Q: What chemical problem does this site on the DUF2262 domain-containing protein from Betaproteobacteria pose?

A: Its strands and loops mix greasy side chains with charged ones, so a binder must cover nonpolar patches without burying charges unpaired. All structures and binding effects here are computed, not measured.

Q: The target sequence is: MFDFLRQRRFEDSELGQFTRVRTMWFPVKTQDCLCVSMEGGKEQPSSEVVEVARRLLREPNHLVQAAESFVRSHDGAQEFIAGHGELVCDGFTVYESGKFSVEFSLTGWADAMITVPFEGSEPCAVSLGD

The starting design, a helical 71-residue minibinder and the first baseline, is: EEEEEEERRETHVNKKARRIIRELFEELREQRGDGDDEVIERAIHEITRSLEFMSFRELAKLANELEAMLD

In silico complex, binder last:
């Protein structure tokens, strides 16, 4: 990787290849259908963040289902979703703290982003964006 | 199909990159708040209209350029 371009690549044997945009490592080549983005420094994400990302992709279904149920029971989210189809899980963001969020879009509104941060194994909030 | 999944992944990373760019625009506005510049606002408006048509590589390049302008 050329340093003068100020672009860095990070590669993980399980997660694939990433490039950094501001504070976030985005997947550019991945072996999985779910995307995981990772907060991290200019060199690479921390080993803790990478390990969280690996665990999420190994067994995502329980966490996605918990997040989905949480969204469906959330009053503000119900109004946001109304008329836009069904939730689709797009993947995760892992923060430098080691915490993560589950991210959804809608079948009728692909640019919608519904973000569900977790505390451990439990969803704790819903963030709604366009 | 695998093509539909790839499209969904690209859509997902692109909307996250677009969010970063919008945050950078807000930072640029804050940096320029005194002496409000109509040229900058017009440029932000024009670029914002094109974000939906940009590839991830284009979005990442734009984000790097905007970040450099803040420094």
């Amino acid at each position: 990787m050329f340093d003068f371009l100020r672009q860095r690549r990070f590669e993980d044997s399980e997660l694939g290849q990433f490039t950094r945009v501001r504070t976030m490592w985005f997947p550019v080549k991945t072996q999985d259908c779910l995307c995981v983005s990772m907060e991290g420094g200019k060199e690479q994400p921390s080993s803790e963040v990478v390990e969280v990302a690996r665990r999420l992709l190994r067994e995502p279904n329980h966490l996605v289902q918990a997040a989905e149920s949480f969204v469906r029971s959330h009053d503000g989210a119900q109004e946001f979703i109304a008329g836009h189809g069904e939730l689709v899980c797009d993947g995760f963001t892992v923060y430098e703290s080691g915490k993560f969020s589950v991210e959804f879009s809608l079948t009728g509104w692909a640019d919608a982003m519904i973000t569900v941060p977790f505390e451990g194994s439990e969803p704790c909030a819903v963030s709604l964006g366009d | 199909e695998e093509e539909e999944e790839e499209e969904r992944r690209e859509t997902h990373v692109n909307k996250k990159a677009r969010r970063i760019i919008r945050e950078l625009f807000e930072e640029l506005r804050e940096q320029r708040g005194d002496g409000d510049d109509e040229v900058i606002e017009r440029a932000i408006h024009e670029i914002t209209r094109s974000l939906e048509f940009m590839s991830f590589r284009e979005l990442a390049k734009l984000a790097n350029e905007l970040e450099a302008m803040l420094d």

Take the binder edits alanine 63 to aspartate and glutamate 67 to aspartate. What do those positions touch, and what happens?

A: Ala63 grazes the target's Val21, and Glu67 forms a salt bridge with the target's Arg22. The calculation disfavors the pair. Asp63 contacts Val21 and hydrogen-bonds to Arg22's backbone, but Asp67 turns to the target's Lys42, and binder Glu27 also loses Arg22. Leaving that arginine without its acidic partners may be the cost.

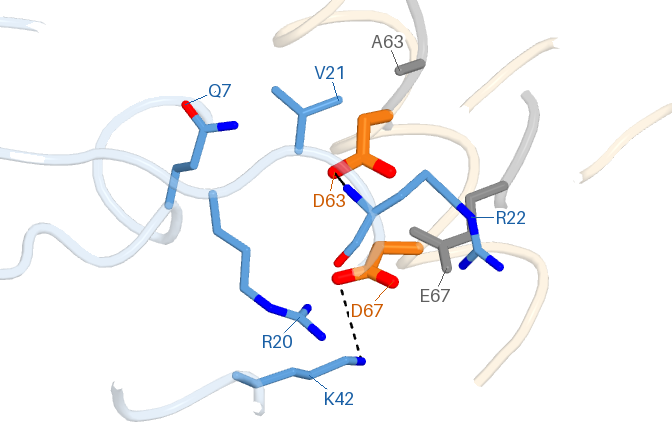
Alanine 63 to aspartate and glutamate 67 to aspartate near target Val21, Arg22 and Lys42, with old side chains gray, new ones orange and target residues blue. In every panel, a dashed line is a polar contact in that particular model; the description keeps to bonds found in a majority of the models.

Q: Arg9 touches the target's Asp32 backbone, Cys33 and Cys35, and Thr11 its Ala110. What about arginine 9 to methionine with threonine 11 to leucine?

A: The prediction hardly moves. Met9 lies against Thr30 and Cys35 of the target, while Leu11 only brushes Ala110. Nonpolar contact may offset the lost hydrogen bond.

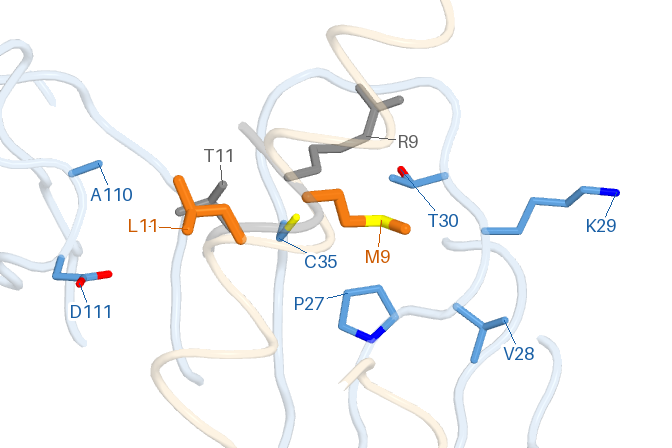
Arginine 9 to methionine and threonine 11 to leucine near target Thr30, Cys35 and Ala110.

Q: And threonine 11 to asparagine with histidine 12 to serine?

A: Thr11 rests on Ala110; His12 touches the target's Cys35 and Asp90 and hydrogen-bonds to its Glu103. The calculation is indifferent. Asn11 has no stable partner and Ser12 keeps only Asp90, so the histidine's hydrogen bond seems dispensable here.

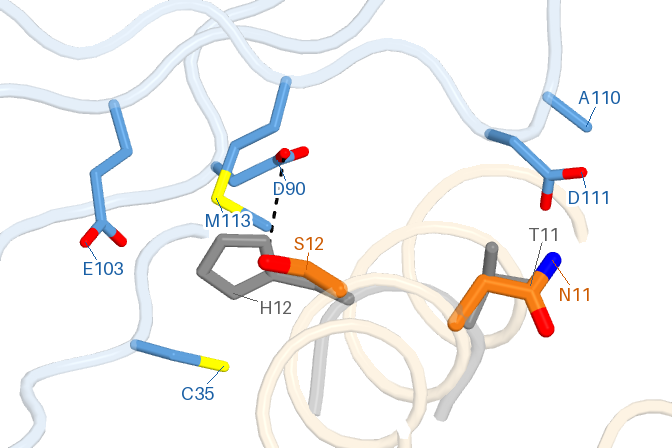
Threonine 11 to asparagine and histidine 12 to serine near target Asp90, Glu103 and Ala110.

Q: Leu24 leans on the target's Arg22, Glu52 sits near its like-charged Asp111, and Ala60 grazes its Val21. Suppose leucine 24 to glutamine, glutamate 52 to proline and alanine 60 to glycine?

A: That is expected to hurt badly, and no reliable bound arrangement emerges. Proline and glycine can destabilize helices, and glutamine removes a greasy surface; any could be responsible.

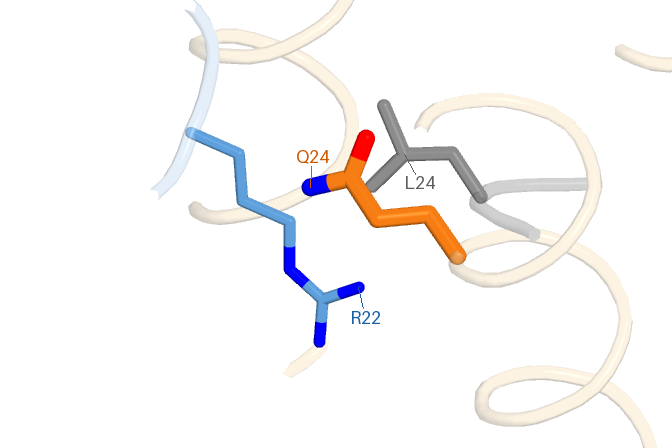
Leucine 24 to glutamine beside target Arg22.

Q: What of leucine 24 to glutamate, glutamate 27 to serine and phenylalanine 56 to tyrosine?

A: Leu24 and Glu27 engage the target's Arg22, and Phe56 covers its Thr19, Val21 and Phe26. This design is strongly disfavored, again without a trustworthy placement. Both such designs make position 24 polar, which casts suspicion on losing the leucine without proving it.

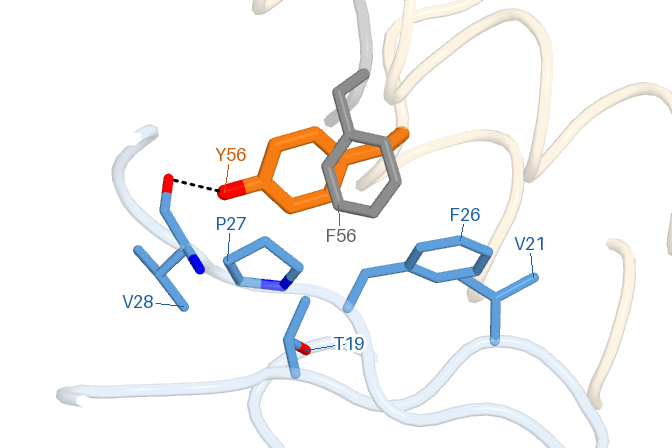
Phenylalanine 56 to tyrosine near target Thr19, Val21 and Phe26.

Q: Glu5 skims the target's Cys33; Glu10 and Arg57 have no steady partners. How about glutamate 5 to valine, glutamate 10 to glutamine and arginine 57 to aspartate?

A: The calculation favors this design, and it becomes the baseline. Val5 settles on Cys33 while the other two stay free. Binder Arg8 gains a salt bridge to target Asp90, and Glu52 no longer crowds target Asp111. Shedding acids near an acidic target surface may contribute, though no edit is isolated.

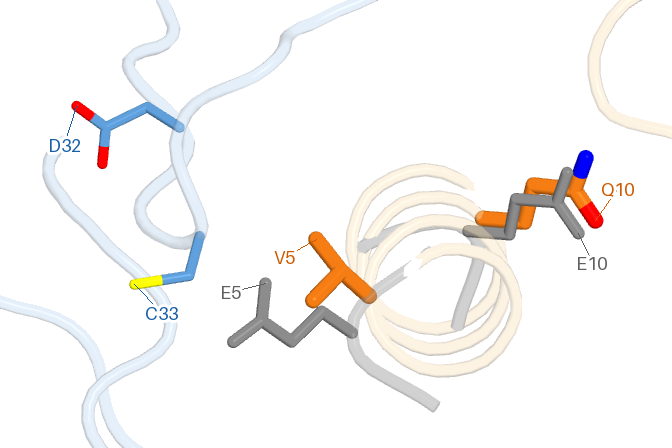
Glutamate 5 to valine and glutamate 10 to glutamine near target Asp32 and Cys33.

Q: Glu27 still pairs with the target's Arg22, and Phe56 covers Thr19, Val21 and Phe26. What follows from glutamate 27 to aspartate with phenylalanine 56 to tyrosine?

A: No real change is expected. Asp27 keeps the salt bridge; Tyr56 hydrogen-bonds to Thr19 and stays on Val21 and Phe26. Tyrosine therefore probably does not explain the earlier collapse.

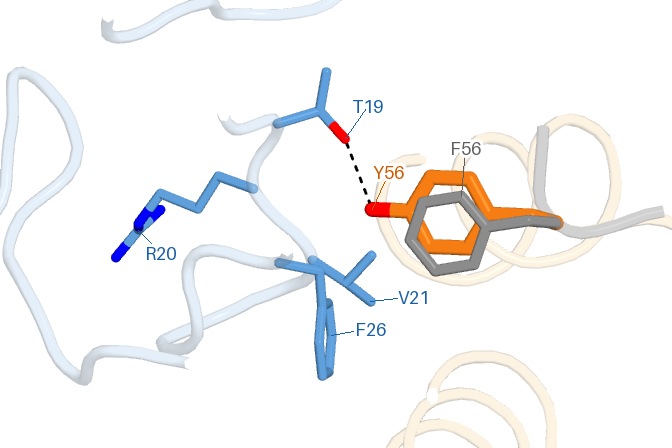
Phenylalanine 56 to tyrosine among target Thr19, Val21 and Phe26.

Q: Consider histidine 12 to glycine, valine 13 to leucine and glutamate 65 to alanine.

A: His12 meets the target's Cys35, Asp90 and Glu103, Val13 its Phe26 and Pro27, and Glu65 nothing consistently. These edits are expected to hurt. Gly12 scarcely reaches Asp90, Leu13 trades Phe26 for Cys35, and Ala65 brushes target Phe4. Binder Arg8 and Lys15 lose their bridges to Asp90. Since serine is tolerated at 12, glycine's flexibility or leucine's fit may matter more than the missing histidine.

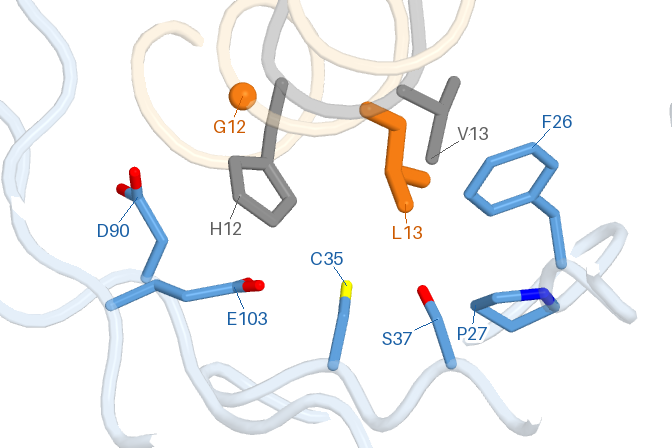
Histidine 12 to glycine and valine 13 to leucine near target Phe26, Cys35 and Asp90.

Q: Arg8 pairs with the target's Asp90, Ile20 nestles against its Val21, Arg22 and Phe26, and Glu65 is free. What about arginine 8 to lysine, isoleucine 20 to lysine and glutamate 65 to aspartate?

A: They are heavily disfavored. Lys8 retains the bridge and adds the target's Cys89 backbone, and Asp65 stays free. Lys20 abandons the isoleucine's patch for target Met24. A charge on that greasy patch, beside an arginine, is the likeliest culprit.

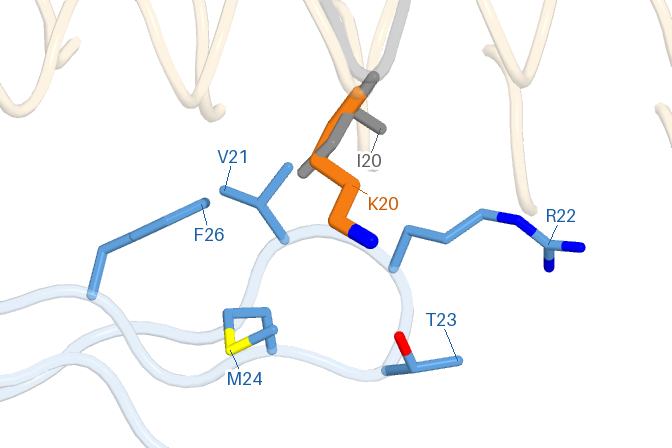
Isoleucine 20 to lysine near target Val21, Arg22, Met24 and Phe26.

Q: And glutamate 6 to tyrosine, arginine 8 to leucine and isoleucine 20 to arginine?

A: Glu6 has no lasting contact; Arg8 and Ile20 hold the partners just described. The predicted harm is large, with no dependable pose to inspect. A positive charge at 20 again looks suspect, although Arg8's salt bridge is also removed.

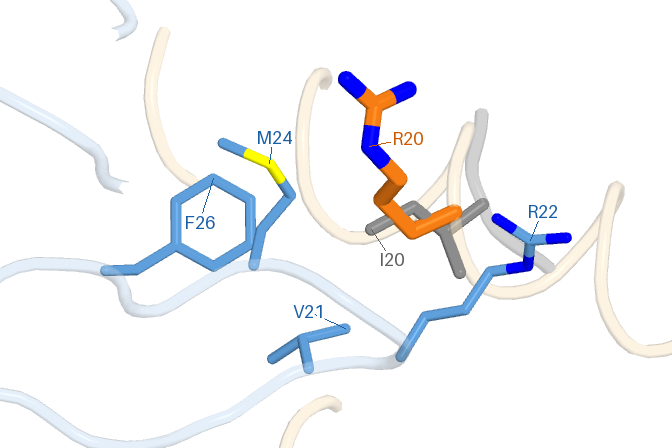
Isoleucine 20 to arginine near target Val21, Arg22 and Phe26.

Q: The binder's Arg18 bridges to target Asp111, and the binder's own Arg22 grazes target Asp130. What do arginine 18 to lysine and arginine 22 to glutamate do?

A: They are neither favored nor disfavored. Neither new side chain holds the target, and binder Arg8 shifts from Asp90 to target Ser105 and Leu106. The Asp111 bridge appears expendable.

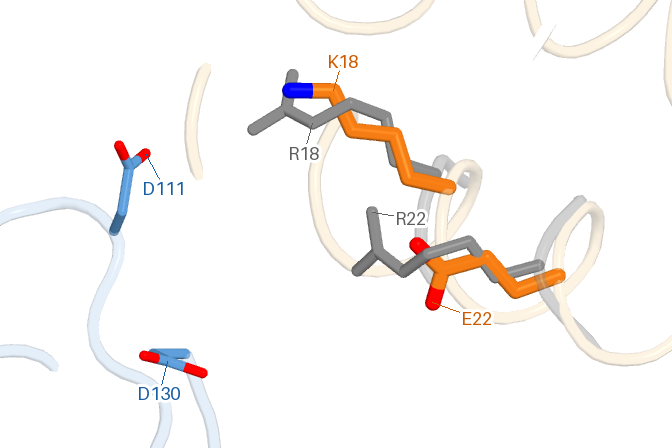
Arginine 18 to lysine and arginine 22 to glutamate near target Asp111 and Asp130.

Q: What about arginine 9 to tyrosine with glutamate 27 to tryptophan?

A: Arg9 now hydrogen-bonds to the target's backbone at Pro27 and Val28 and touches Cys35; Glu27 pairs with target Arg22. The calculation rates this about level. Tyr9 keeps those backbone bonds and adds target Lys29 and Thr30. Trp27 finds no partner, but binder Asn64 reaches the target's Arg20 and Arg22 backbone, perhaps compensating.

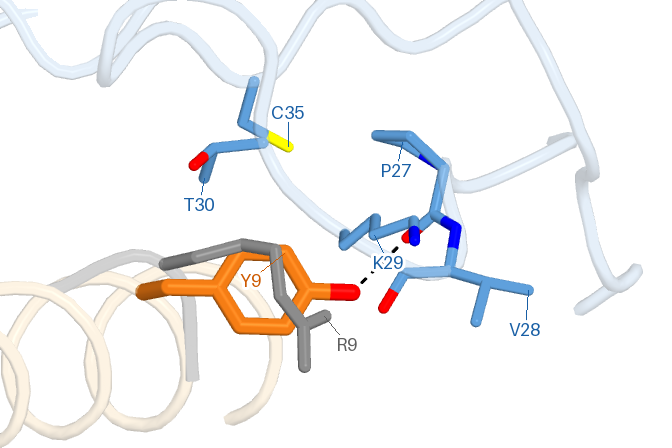
Arginine 9 to tyrosine near target Pro27, Val28, Lys29, Thr30 and Cys35.

Q: Thr11 lightly touches the target's Ala110 and Asp111, Ala60 its Gln7 and Val21, and Lys61 its Gln7. Suppose threonine 11 to histidine, alanine 60 to valine and lysine 61 to asparagine?

A: This set is expected to help and is carried forward. His11 rests on Ala110 and hydrogen-bonds to Asp111, Val60 fits against Gln7, Thr19 and Val21, and Asn61 hydrogen-bonds to Gln7. Firming up glancing contacts plausibly explains the gain, though the credit cannot be divided.

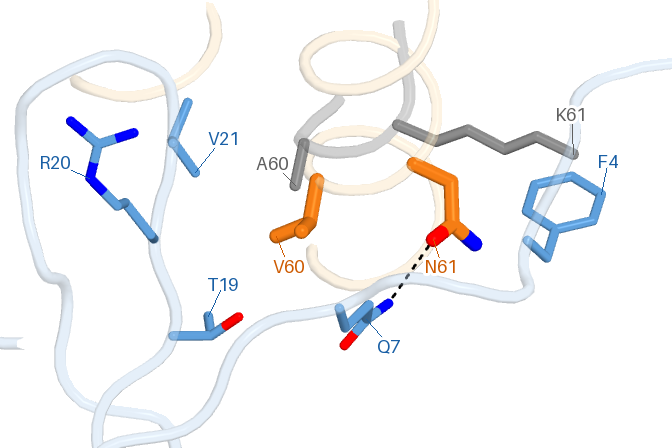
Alanine 60 to valine and lysine 61 to asparagine near target Gln7, Thr19 and Val21.

Q: Arg9 now lies along the target's Cys33, Leu34 and Cys35, bonding to Cys33's backbone, and Arg19 touches its Met113. How do arginine 9 to leucine and arginine 19 to proline fare?

A: The expected effect is negligible. Leu9 meets target Pro27, Lys29, Thr30 and Cys35, while Pro19 loses Met113. A helix-straining proline could mask a benefit from leucine, or both could be neutral.

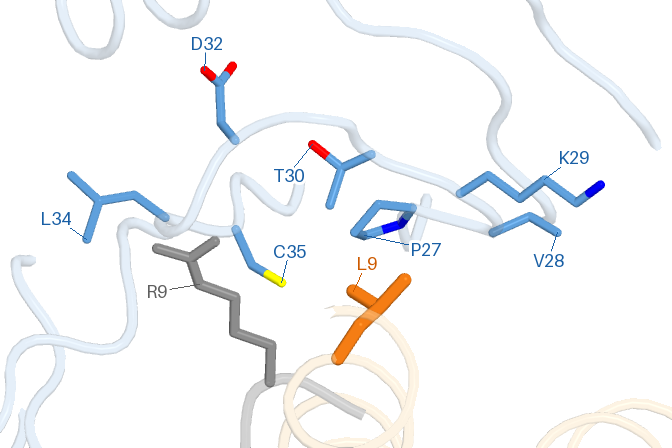
Arginine 9 to leucine near target Pro27, Lys29, Thr30 and Cys35.

Q: And arginine 9 to leucine with alanine 17 to isoleucine?

A: Arg9 starts from the same contacts, and Ala17 just reaches the target's Phe26. The pair is favored and becomes the baseline. Leu9 lies against target Thr30, Cys33, Leu34, Cys35 and Asp90, and Ile17 covers Val21 and Phe26. Binder Arg8 regains Asp90. Fuller nonpolar packing is the likely reason, with neither edit tested alone.

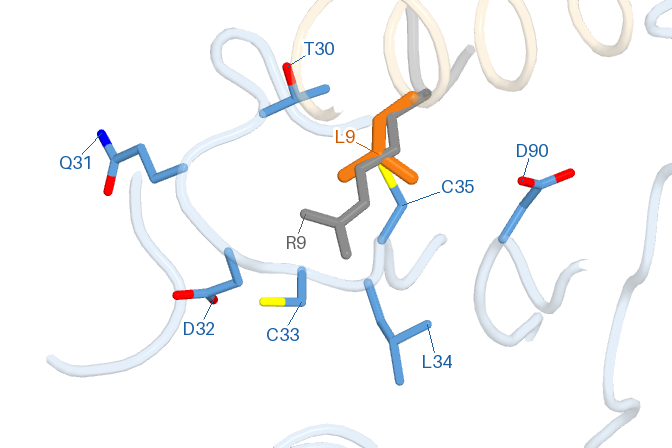
Arginine 9 to leucine near target Thr30, Cys33, Leu34, Cys35 and Asp90.

Q: Glu6's backbone hydrogen-bonds to the target's Thr30, and Glu65 remains free. What about glutamate 6 to proline with glutamate 65 to alanine?

A: The prediction stays much the same. Neither new residue engages the target, and binder Leu9 also lets go of Thr30, so that contact probably contributes little.

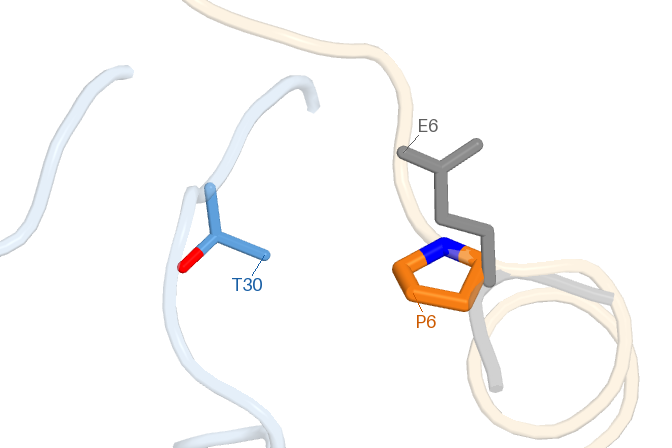
Glutamate 6 to proline beside target Thr30.

Q: His12 hydrogen-bonds to the target's Asp90 and Glu103, while Ala43 and Glu65 make no regular contact. What of histidine 12 to arginine, alanine 43 to isoleucine and glutamate 65 to alanine?

A: The calculation disfavors them. Arg12 bridges to Asp90 and bonds to target Cys33's backbone but leaves Glu103, and binder Arg8 loses target Val88 and Cys89. The long arginine may disturb its neighbors. Ile43 and Ala65 stay clear of the target, though an effect of Ile43 on the fold remains possible.

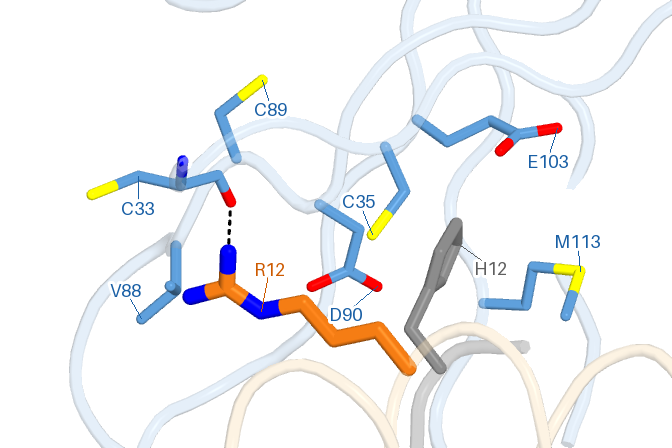
Histidine 12 to arginine near target Cys33, Asp90 and Glu103.

Q: Which design comes out best overall?

A: The one carrying Val5, Leu9, Gln10, His11, Ile17, Asp57, Val60 and Asn61. It is strongly favored over the start, with a confidently predicted interface. Its sequence is: EEEEVEERLQHHVNKKIRRIIRELFEELREQRGDGDDEVIERAIHEITRSLEFMSFDELVNLANELEAMLD

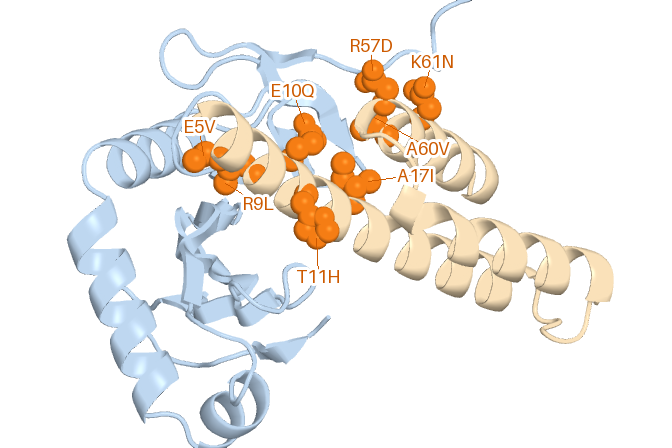
The final complex, with the target pale blue, the binder pale orange and side chains that differ from the start as orange spheres.

Q: So what does this target want from a binder?

A: The predictions favor nonpolar cover for the target's Val21 and Phe26 region, from binder Val13, Ile17, Ile20 and Val60, with an aromatic residue at 56 and Leu24 against target Arg22. Leucine suits position 9, along the target's Cys33 to Cys35, though other side chains are tolerated.

The target's acids take positive or hydrogen-bonding partners: Arg8 and His12 at Asp90, His11 at Asp111, and Lys16, never varied, at Glu103. Binder Glu67 pairs with target Arg22, and Asn61 with target Gln7.

Judging from grouped edits, the predictions argue against positive charge at 20, polar residues at 24, glycine or arginine at 12, and aspartates at 63 and 67 together. Peripheral salt bridges from 18 and 27 appear to matter less than keeping the greasy patch covered.